Scientist: The target is a RelE/ParE family toxin from a type II toxin-antitoxin system of Verrucomicrobiota: MREIVFYESDLGNKPVEEFLDNLDPAPRAKVVRTLELLRAQHIVPSKFWQKLSGTNLWELRVEYAGNIYRLLAATAKGNRVILVHGFQKKSQKTPRQDMEIAEQRQKGYLQTHGYL

The starting antibody Fv is: VH: QVQLQQSDAELVKPGASVKISCKASGYTSKSNHIHWAKQKPEQGLEWIGYIHLETGKTKYNEKFKGKATLTADKSSSTAYMQLNSLTSEDSAVYFCKRQREDHWGQGTTLTVSS VL: DIQMTQSPASLSVSVGETVTITCRASENINEELAWYQQKQGKSPQLLVYAADNLADGVPSRFSGSGSGTQYSLKINSLQSEDFGSYYCQHAIILPHTFGGGTRLEIK

Predicted structure:
């Protein structure tokens, strides 16, 4: 079983929780249900959960009503999955800017919490 | 409400060492990271490092490695910073701050004088 | 290390004026920036965290903005209690470096 952790910055910003709070209730509920699958299921279909090539990041993809919601995640000790960035874009490829945000948050998180 | 209480001002001679304390009190589910910063009179702030109160894990600004040593007493929720081989450049106010808290400790003034 | 360049270093203004203080980071800090106010002889007090969120009890005449490498603190209708020093700090990765500070003085 995975421990799903929402990234909180060293200053207390919670960007993924804010992203989810800004979604309409229905797509938000689907993202939450998909996160529950990720937490509880040993094997998760690759259409929902993929490691991004050339990175140490993973992506959760959730489709709702023609929109694609994406959560980028880092992994850490203790079977932790740290959700570091959330965004909504229709591109099949993860945009460079979103990757850079996630990688930077991953670095900061590991410096202060990787050993926990 | 979390409070950070720092030890009293110190007047010490060059070459000595000093140990400054920062006691965390109050109930919180906030972070266990205690950060330290230095401020010389009429100057800016410099980040020194942090210590995790439960695990004792530390990270230092490279500038302060060898000068500062951070320790913690888990049972009393107290962080300590030892400053070694003191010179006049170490005369400053030193602050502690709990990560994700709005409030800093009150500061500890260190004066290094011959 | 990420360098924080804060400007101006000092500013002399009158009560009621609008003030803008800026910080530039040497690399993207993704809005992981705080603003602090420090009165003489006192500890820094948090004004703004995560670039644009006001800390509890901070008057609405203060506002933070910015993204990427460029950030600003704005004080509308300056009050007498607003004089003092101001610092930015990033916290995206270690070390958490500060800007050089801005001393705000009454004209």
């Amino acid at each position: 079983m995975r421990e799903i952790v929402f990234y909180e910055s060293d200053l207390g910003n919670k960007p993924v929780e804010e992203f989810l709070d800004n979604l309409d209730p229905a797509p938000r509920a689907k993202v939450v249900r998909t996160l529950e699958l990720l937490r509880a299921q040993h094997i998760v279909p690759s259409k929902f959960w993929q490691k991004l090539s050339g990175t140490n990041l993973w992506e959760l993809r959730v489709e709702y009503a023609g929109n694609i919601y994406r959560l980028l995640a880092a992994t850490a000790k203790g079977n932790r999955v740290i959700l570091v960035h959330g965004f909504q874009k229709k591109s099949q490829k993860t945009p460079r800017q979103d990757m850079e945000i996630a990688e930077q948050r991953q670095k900061g998180y590991l410096q202060t919490h990787g050993y926990l | 409400q979390v409070q950070l209480q720092q030890s009293d001002a110190e007047l010490v001679k060059p070459g000595a060492s000093v140990k400054i304390s920062c006691k965390a009190s109050g109930y919180t589910s906030k972070s266990n990271h205690i950060h330290w910063a230095k401020q010389k009179p009429e100057q800016g702030l410099e980040w020194i490092g942090y210590i995790h109160l439960e695990t004792g894990k530390t990270k230092y600004n490279e500038k302060f490695k060898g000068k500062a040593t951070l320790t913690a007493d888990k049972s009393s929720s107290t962080a300590y910073m030892q400053l070694n081989s003191l010179t006049s450049e170490d005369s400053a106010v030193y602050f502690c701050k709990r990560q994700r808290e709005d409030h800093w400790g009150q500061g500890t003034t260190l004066t290094v004088s011959s | 290390d990420i360098q924080m360049t804060q400007s101006p270093a000092s500013l002399s203004v009158s009560v009621g004026e609008t003030v803008t203080i800026t910080c530039r980071a040497s690399e993207n800090i993704n809005e992981e920036l705080a603003w602090y106010q420090q009165k003489q002889g006192k500890s820094p007090q948090l004004l703004v965290y995560a670039a644009d969120n006001l800390a509890d009890g901070v008057p609405s005449r203060f506002s933070g903005s910015g993204s990427g490498t460029q950030y600003s603190l704005k004080i509308n209708s300056l009050q007498s209690e607003d004089f003092g020093s101001y610092y930015c700090q990033h916290a995206i990765i270690l070390p958490h470096t500060f800007g050089g500070g801005t001393r705000l003085e009454i004209k």

Where is the site?

Colleague: It spans the target's Tyr7–Lys14 loop, nearby Glu18, a helical face from Ile101 to Thr112, and the tail beyond. Antibody residues carry HC or LC, for heavy or light chain, and are numbered sequentially; unmarked residues are the target's. All structures and binding effects here are computed, not measured. Each mutant builds on the best design so far, the template.

Scientist: What about tryptophan in place of HC Tyr50, serine in place of HC His52, glutamine in place of HC Lys57 and leucine in place of LC Ile93?

Colleague: HC Tyr50 hydrogen-bonds to Gln111 and Tyr115; the others touch Leu116, Tyr115 and Lys107, respectively. The mutant is predicted to bind far more weakly. The tryptophan rests against Thr112 without those bonds, and a loosened hold on the tail probably contributes.

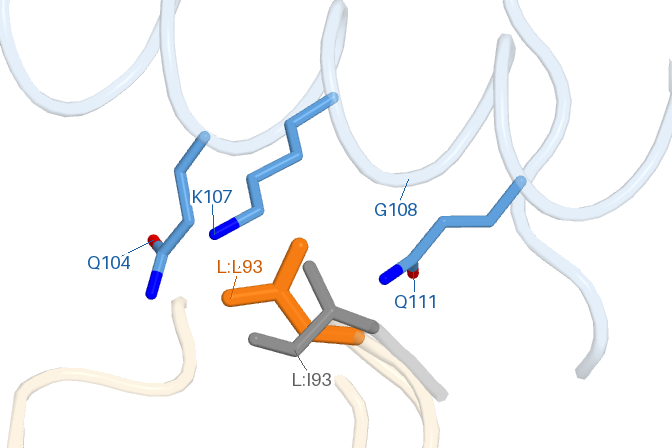
Leucine in place of LC Ile93 near Gln104 and Lys107, with the old side chain gray, the new orange and the target blue. In every panel, a dashed line is a polar contact in that particular model; the discussion ignores those that don't recur across predictions.

Scientist: And asparagine in place of HC Tyr50, serine in place of HC Thr55, tyrosine in place of LC Ile92 and phenylalanine in place of LC His96?

Colleague: Besides HC Tyr50's bonds, HC Thr55 grazes the tail, LC Ile92 meets Gln104 and LC His96 bonds to Asp10. This is far inferior by the score. No reliable arrangement emerges, so blaming lost hydrogen bonds is conjecture.

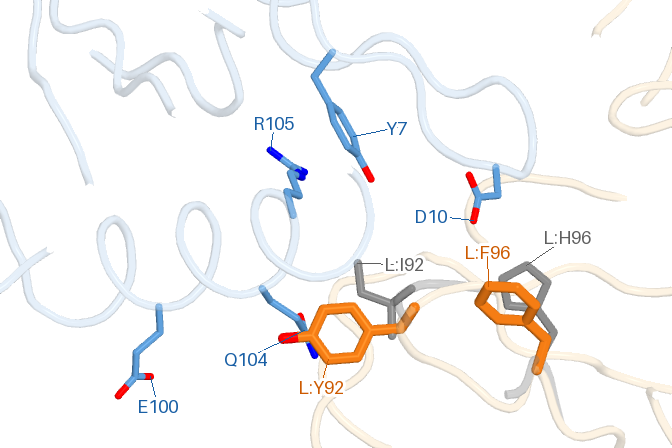
LC Tyr92 and LC Phe96, overlaid on the template's pose, near Asp10 and Gln104.

Scientist: Lysine in place of LC Ile29, with serine in place of LC Leu33?

Colleague: The originals only brush Gln104 and Leu11. The pair is predicted to be very damaging. Despite gains elsewhere, both HC hydrogen bonds to Tyr115 vanish. Perhaps these hydrophobic residues brace their own loop.

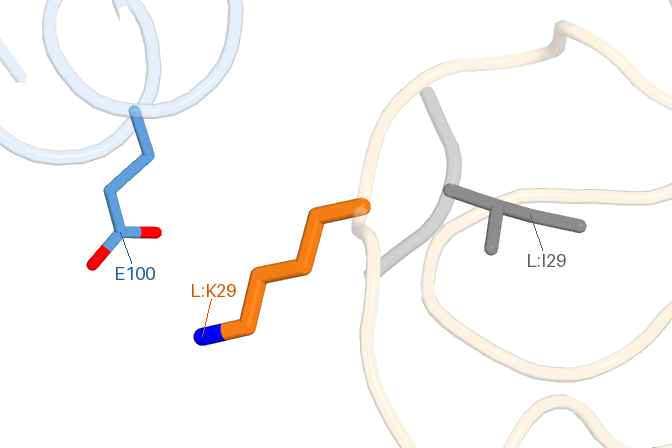
Lysine in place of LC Ile29 near Glu100, with the template overlaid on the new pose.

Scientist: Phenylalanine in place of HC Gln99, and aspartate in place of LC Glu32?

Colleague: They hydrogen-bond to Asp10 and Ser9, respectively. The mutant is predicted to bind more tightly and becomes the template. The ring lies against Asp10, the shorter acid still reaches Ser9, and LC Asn30 gains a backbone bond to Asn13. Other bonds disappear, leaving the cause unclear.

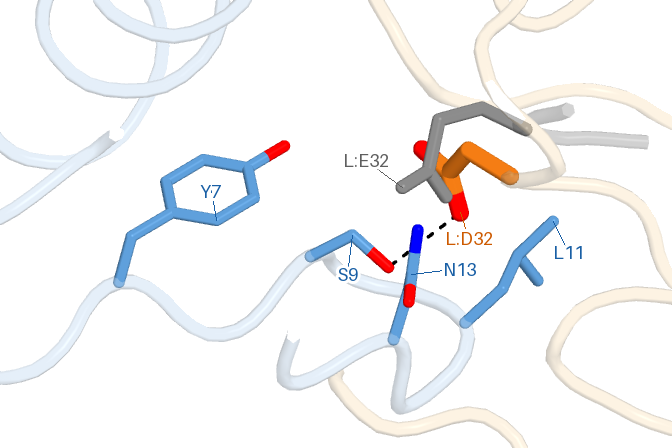
Aspartate in place of LC Glu32, near Ser9 and Asn13.

Scientist: How about threonine in place of LC Asn30 and isoleucine in place of LC Leu94?

Colleague: The asparagine touches Ile101 and bonds to Asn13 and Gln104; the leucine holds Gln111. The result is inferior by the score. Isoleucine preserves its contacts, but threonine bonds to Arg105 instead, and HC bonds to Thr112 and Tyr115 go, suggesting an unhelpful shift.

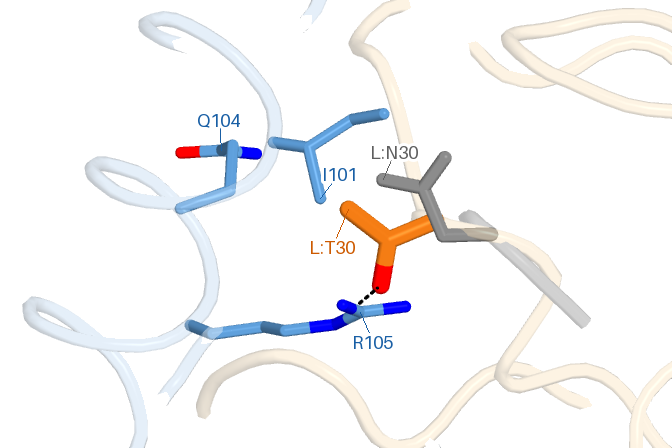
Threonine in place of LC Asn30, near Ile101, Gln104 and Arg105.

Scientist: Glycine in place of HC Arg100, with arginine in place of HC Glu101?

Colleague: HC Arg100 forms a salt bridge with Glu8 but sits near positive Lys14; the glutamate has no lasting contact. This is predicted to be advantageous, and both mutations are kept. Glycine bonds backbone to backbone with Asp10, and the new arginine reaches Gly12's backbone. Shedding bulk may let the loops fit closer.

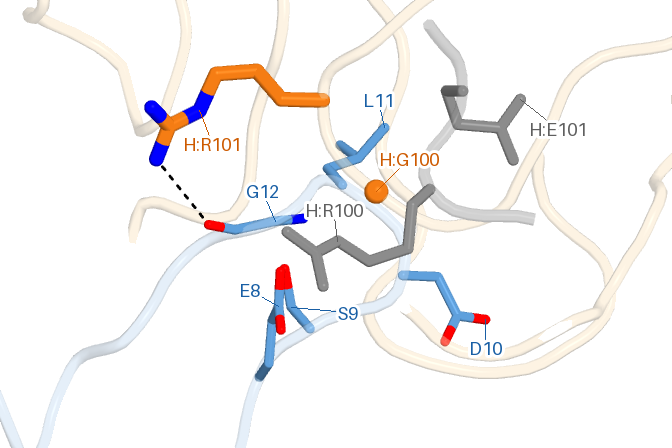
The new HC Gly100 and HC Arg101 beside the target's Glu8–Gly12 stretch.

Scientist: Leucine in place of LC Glu31, and asparagine in place of LC Leu33?

Colleague: Both skim Asn13, the latter also Leu11. The pair is predicted to be tolerated, leaving the template unchanged. Neither adds contacts, and LC position 33 apparently need not be hydrophobic.

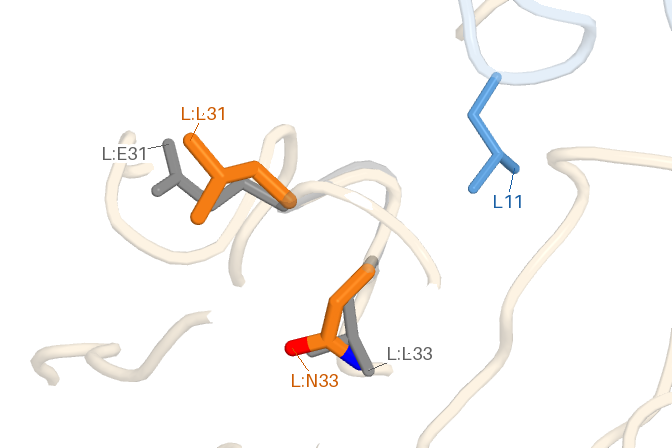
The substituted LC Leu31 and LC Asn33, shown with Leu11.

Scientist: What of serine in place of HC Arg101 and glutamine in place of LC Asn30?

Colleague: The arginine bonds to Gly12; the asparagine meets Ile101 and Gln104. This mutant is predicted to bind more weakly. Glutamine adds hydrogen bonds, but serine loses hold and HC Phe99 packs less extensively, which may outweigh them.

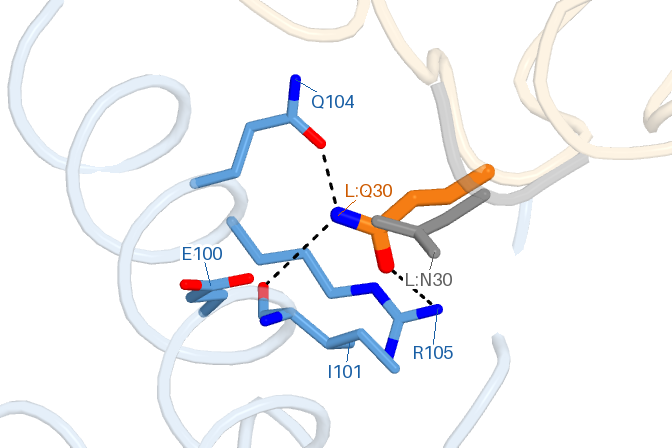
Glutamine in place of LC Asn30, near Ile101, Gln104 and Arg105.

Scientist: Glycine in place of HC Ser31, arginine in place of HC Lys59, valine in place of LC Ile92 and isoleucine in place of LC Leu94?

Colleague: The HC pair graze His113 and Gln111; the LC pair rest on Gln104 and Gln111. The combination is far inferior by the score. The helix contacts persist, while LC His96 loses its Asp10 bond. That hardly explains so large a drop.

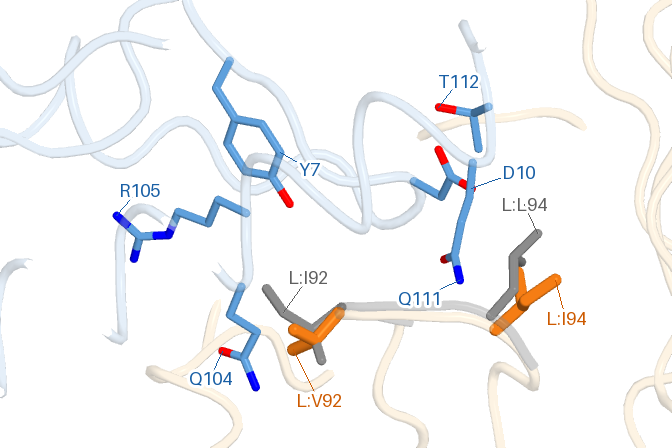
The substituted LC Val92 and LC Ile94, with Asp10, Gln104 and Gln111.

Scientist: Serine in place of LC Ala34, plus valine in place of LC His90?

Colleague: The alanine sits against Leu11, which the histidine just brushes. These are predicted to be severely damaging. The complex cannot be modelled confidently; possibly the surface receiving Leu11 is disturbed.

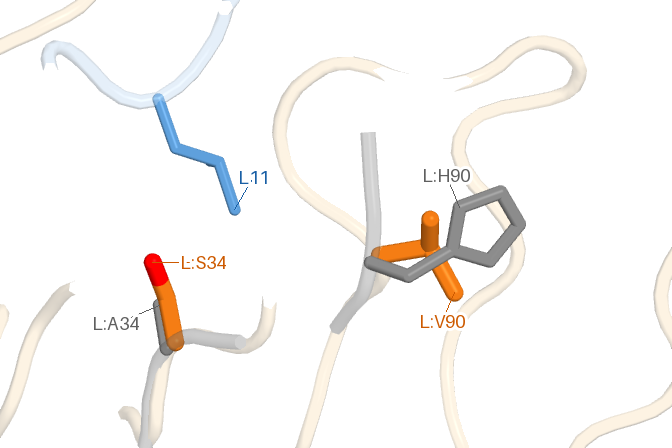
LC Ser34 and LC Val90, overlaid on the template's pose, near Leu11.

Scientist: Asparagine in place of HC His33, phenylalanine in place of HC Lys57, lysine in place of LC Asn53 and glycine in place of LC Ala91?

Colleague: HC His33 contacts Thr112, His113 and Tyr115, and HC Lys57 touches Tyr115. LC Asn53 has no stable partner, while LC Ala91 meets Asp10 and Leu11. The mutant is superior by the score and becomes the template. HC Asn33 bridges Asp10 and Thr112's backbone, and HC His35 also bonds to Asp10. Phenylalanine covers Gly114 and Tyr115, LC Lys53 pairs with Glu18, and glycine makes only faint contact. Polar, aromatic and charge complementarity could all help, but none is isolated.

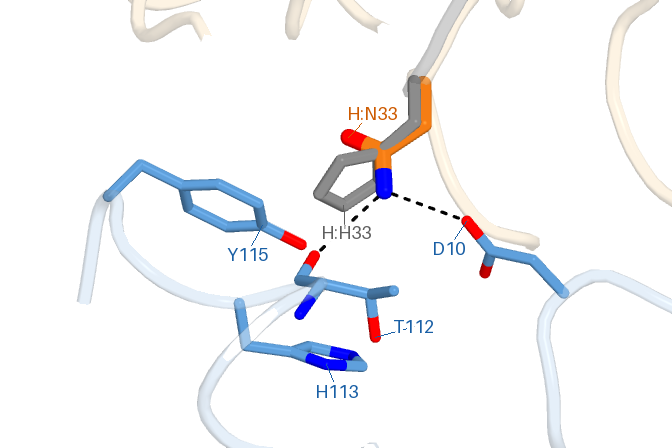
Asparagine in place of HC His33, near Asp10, Thr112 and Tyr115.

Scientist: Asparagine in place of HC His52, with tyrosine in place of LC His96?

Colleague: The first now lies on Tyr115; the second skims Asp10 and Thr112. Predicted binding is about the same, so the template stays. Tyrosine bonds to Asp10 as HC Asn33 lets go of it, plausibly an even trade.

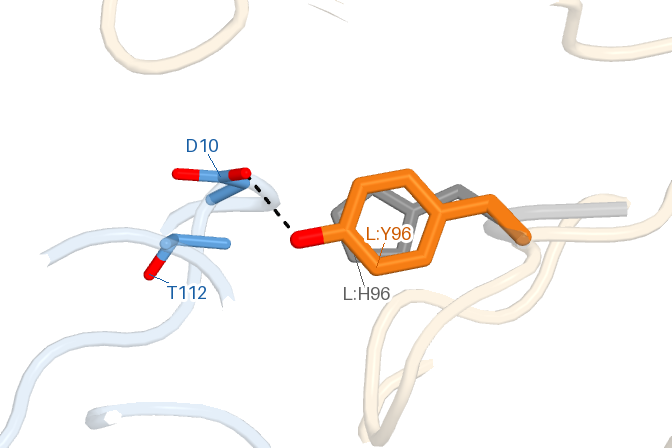
Tyrosine in place of LC His96, near Asp10 and Thr112.

Scientist: Suppose that HC mutation accompanies aspartate in place of LC Glu31, serine in place of LC Asp52 and valine in place of LC Ile93?

Colleague: Those LC residues respectively graze Asn13, sit near like-charged Glu18 and touch Lys107. The set is predicted to be tolerated but is not kept. Asparagine bonds to Tyr115 and valine retains Lys107. Removing the repulsion seemingly matters little.

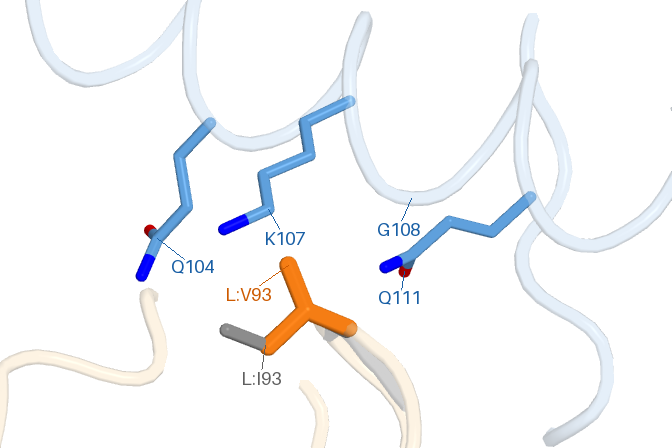
Valine in place of LC Ile93, near Lys107 and Gln111.

Scientist: Tyrosine in place of HC Lys97, and arginine in place of HC Phe99?

Colleague: They lightly touch Leu11 and Asp10, respectively. The mutant is about level by the score, and the template stands. Tyrosine finds no partner, while arginine forms a salt bridge with Asp10, perhaps offset by the cost of shedding water.

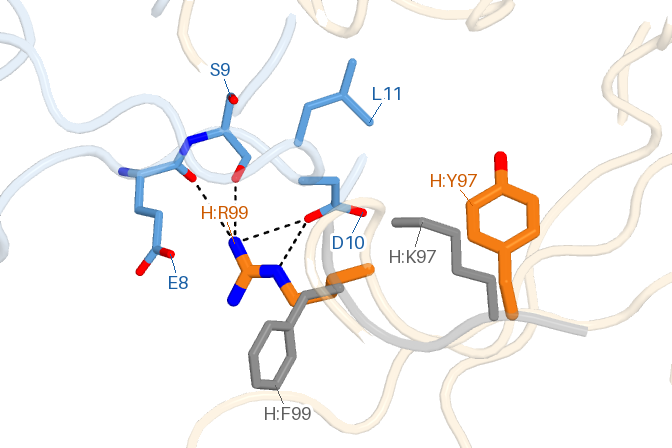
The substituted HC Tyr97 and HC Arg99, with Glu8, Asp10 and Leu11.

Scientist: What about proline in place of HC Gly100 and lysine in place of LC Leu94?

Colleague: Their backbones bond to Asp10 and Gln111, respectively. The pair is predicted to be damaging. Lysine gains a salt bridge to Asp10, but proline lacks an amide hydrogen, and the backbone bond to Asp10 disappears, as does HC Asn33's bond there. Those losses may dominate.

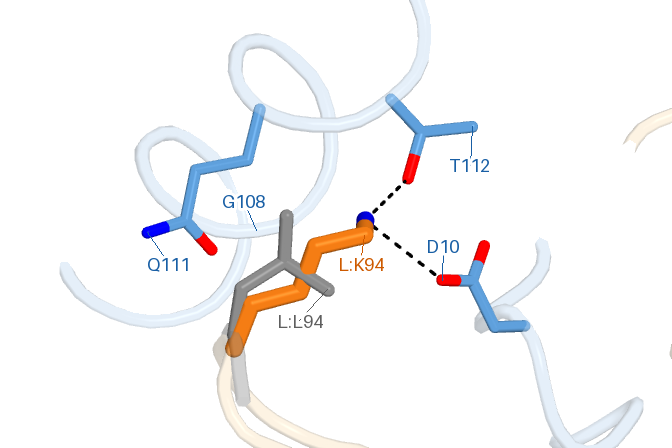
Lysine in place of LC Leu94, near Asp10, Gln111 and Thr112.

Scientist: And just asparagine in place of HC His52 with valine in place of LC Ile93?

Colleague: The originals rest on Tyr115 and Lys107. This is predicted to be tolerated, without displacing the template. Valine keeps its contact and asparagine loses its own, suggesting the histidine is dispensable.

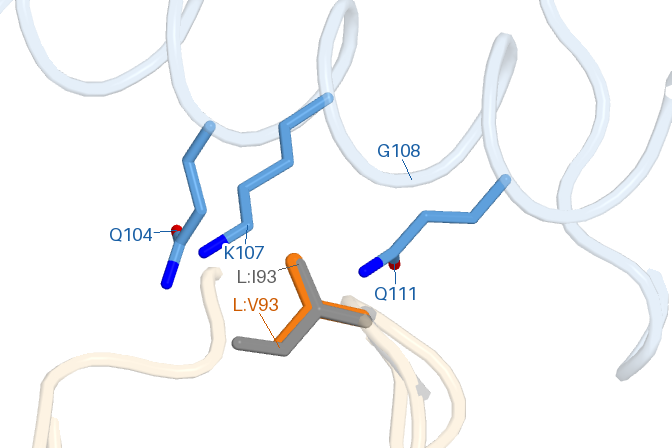
Valine in place of LC Ile93, near Gln104 and Lys107.

Scientist: Which design comes out best?

Colleague: The one carrying HC Asn33, HC Phe57, HC Phe99, HC Gly100, HC Arg101, LC Asp32, LC Lys53 and LC Gly91. It is far superior to the start by the score, with a confidently predicted interface: VH: QVQLQQSDAELVKPGASVKISCKASGYTSKSNNIHWAKQKPEQGLEWIGYIHLETGFTKYNEKFKGKATLTADKSSSTAYMQLNSLTSEDSAVYFCKRFGRDHWGQGTTLTVSS VL: DIQMTQSPASLSVSVGETVTITCRASENINEDLAWYQQKQGKSPQLLVYAADKLADGVPSRFSGSGSGTQYSLKINSLQSEDFGSYYCQHGIILPHTFGGGTRLEIK

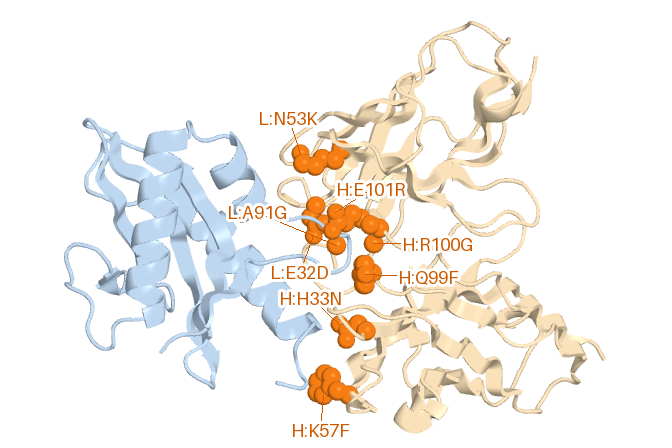
The final complex, with the target pale blue, the antibody pale orange and changed side chains as orange spheres.

Scientist: So what does this target want?

Colleague: The predictions favor hydrogen-bond partners around Asp10: HC Asn33, HC His35 and the backbone of HC Gly100. They favor aromatics at HC Tyr50 and HC Phe57 against the helix end and tail, LC Asp32 bonding to Ser9, and positive LC Lys53 facing Glu18. Along the helix, they favor LC Asn30's amide and aliphatic side chains at LC positions 92 to 94. HC position 52 and LC positions 31 and 93 allow some variation.

They disfavor mutants that put proline at HC position 100 or replace HC Tyr50, LC Ile29, LC Asn30, LC Ile92, LC Leu94, or LC Ala34 and LC His90 beside Leu11, even when new contacts appear. Since the mutations come in groups, each single-position preference remains an inference.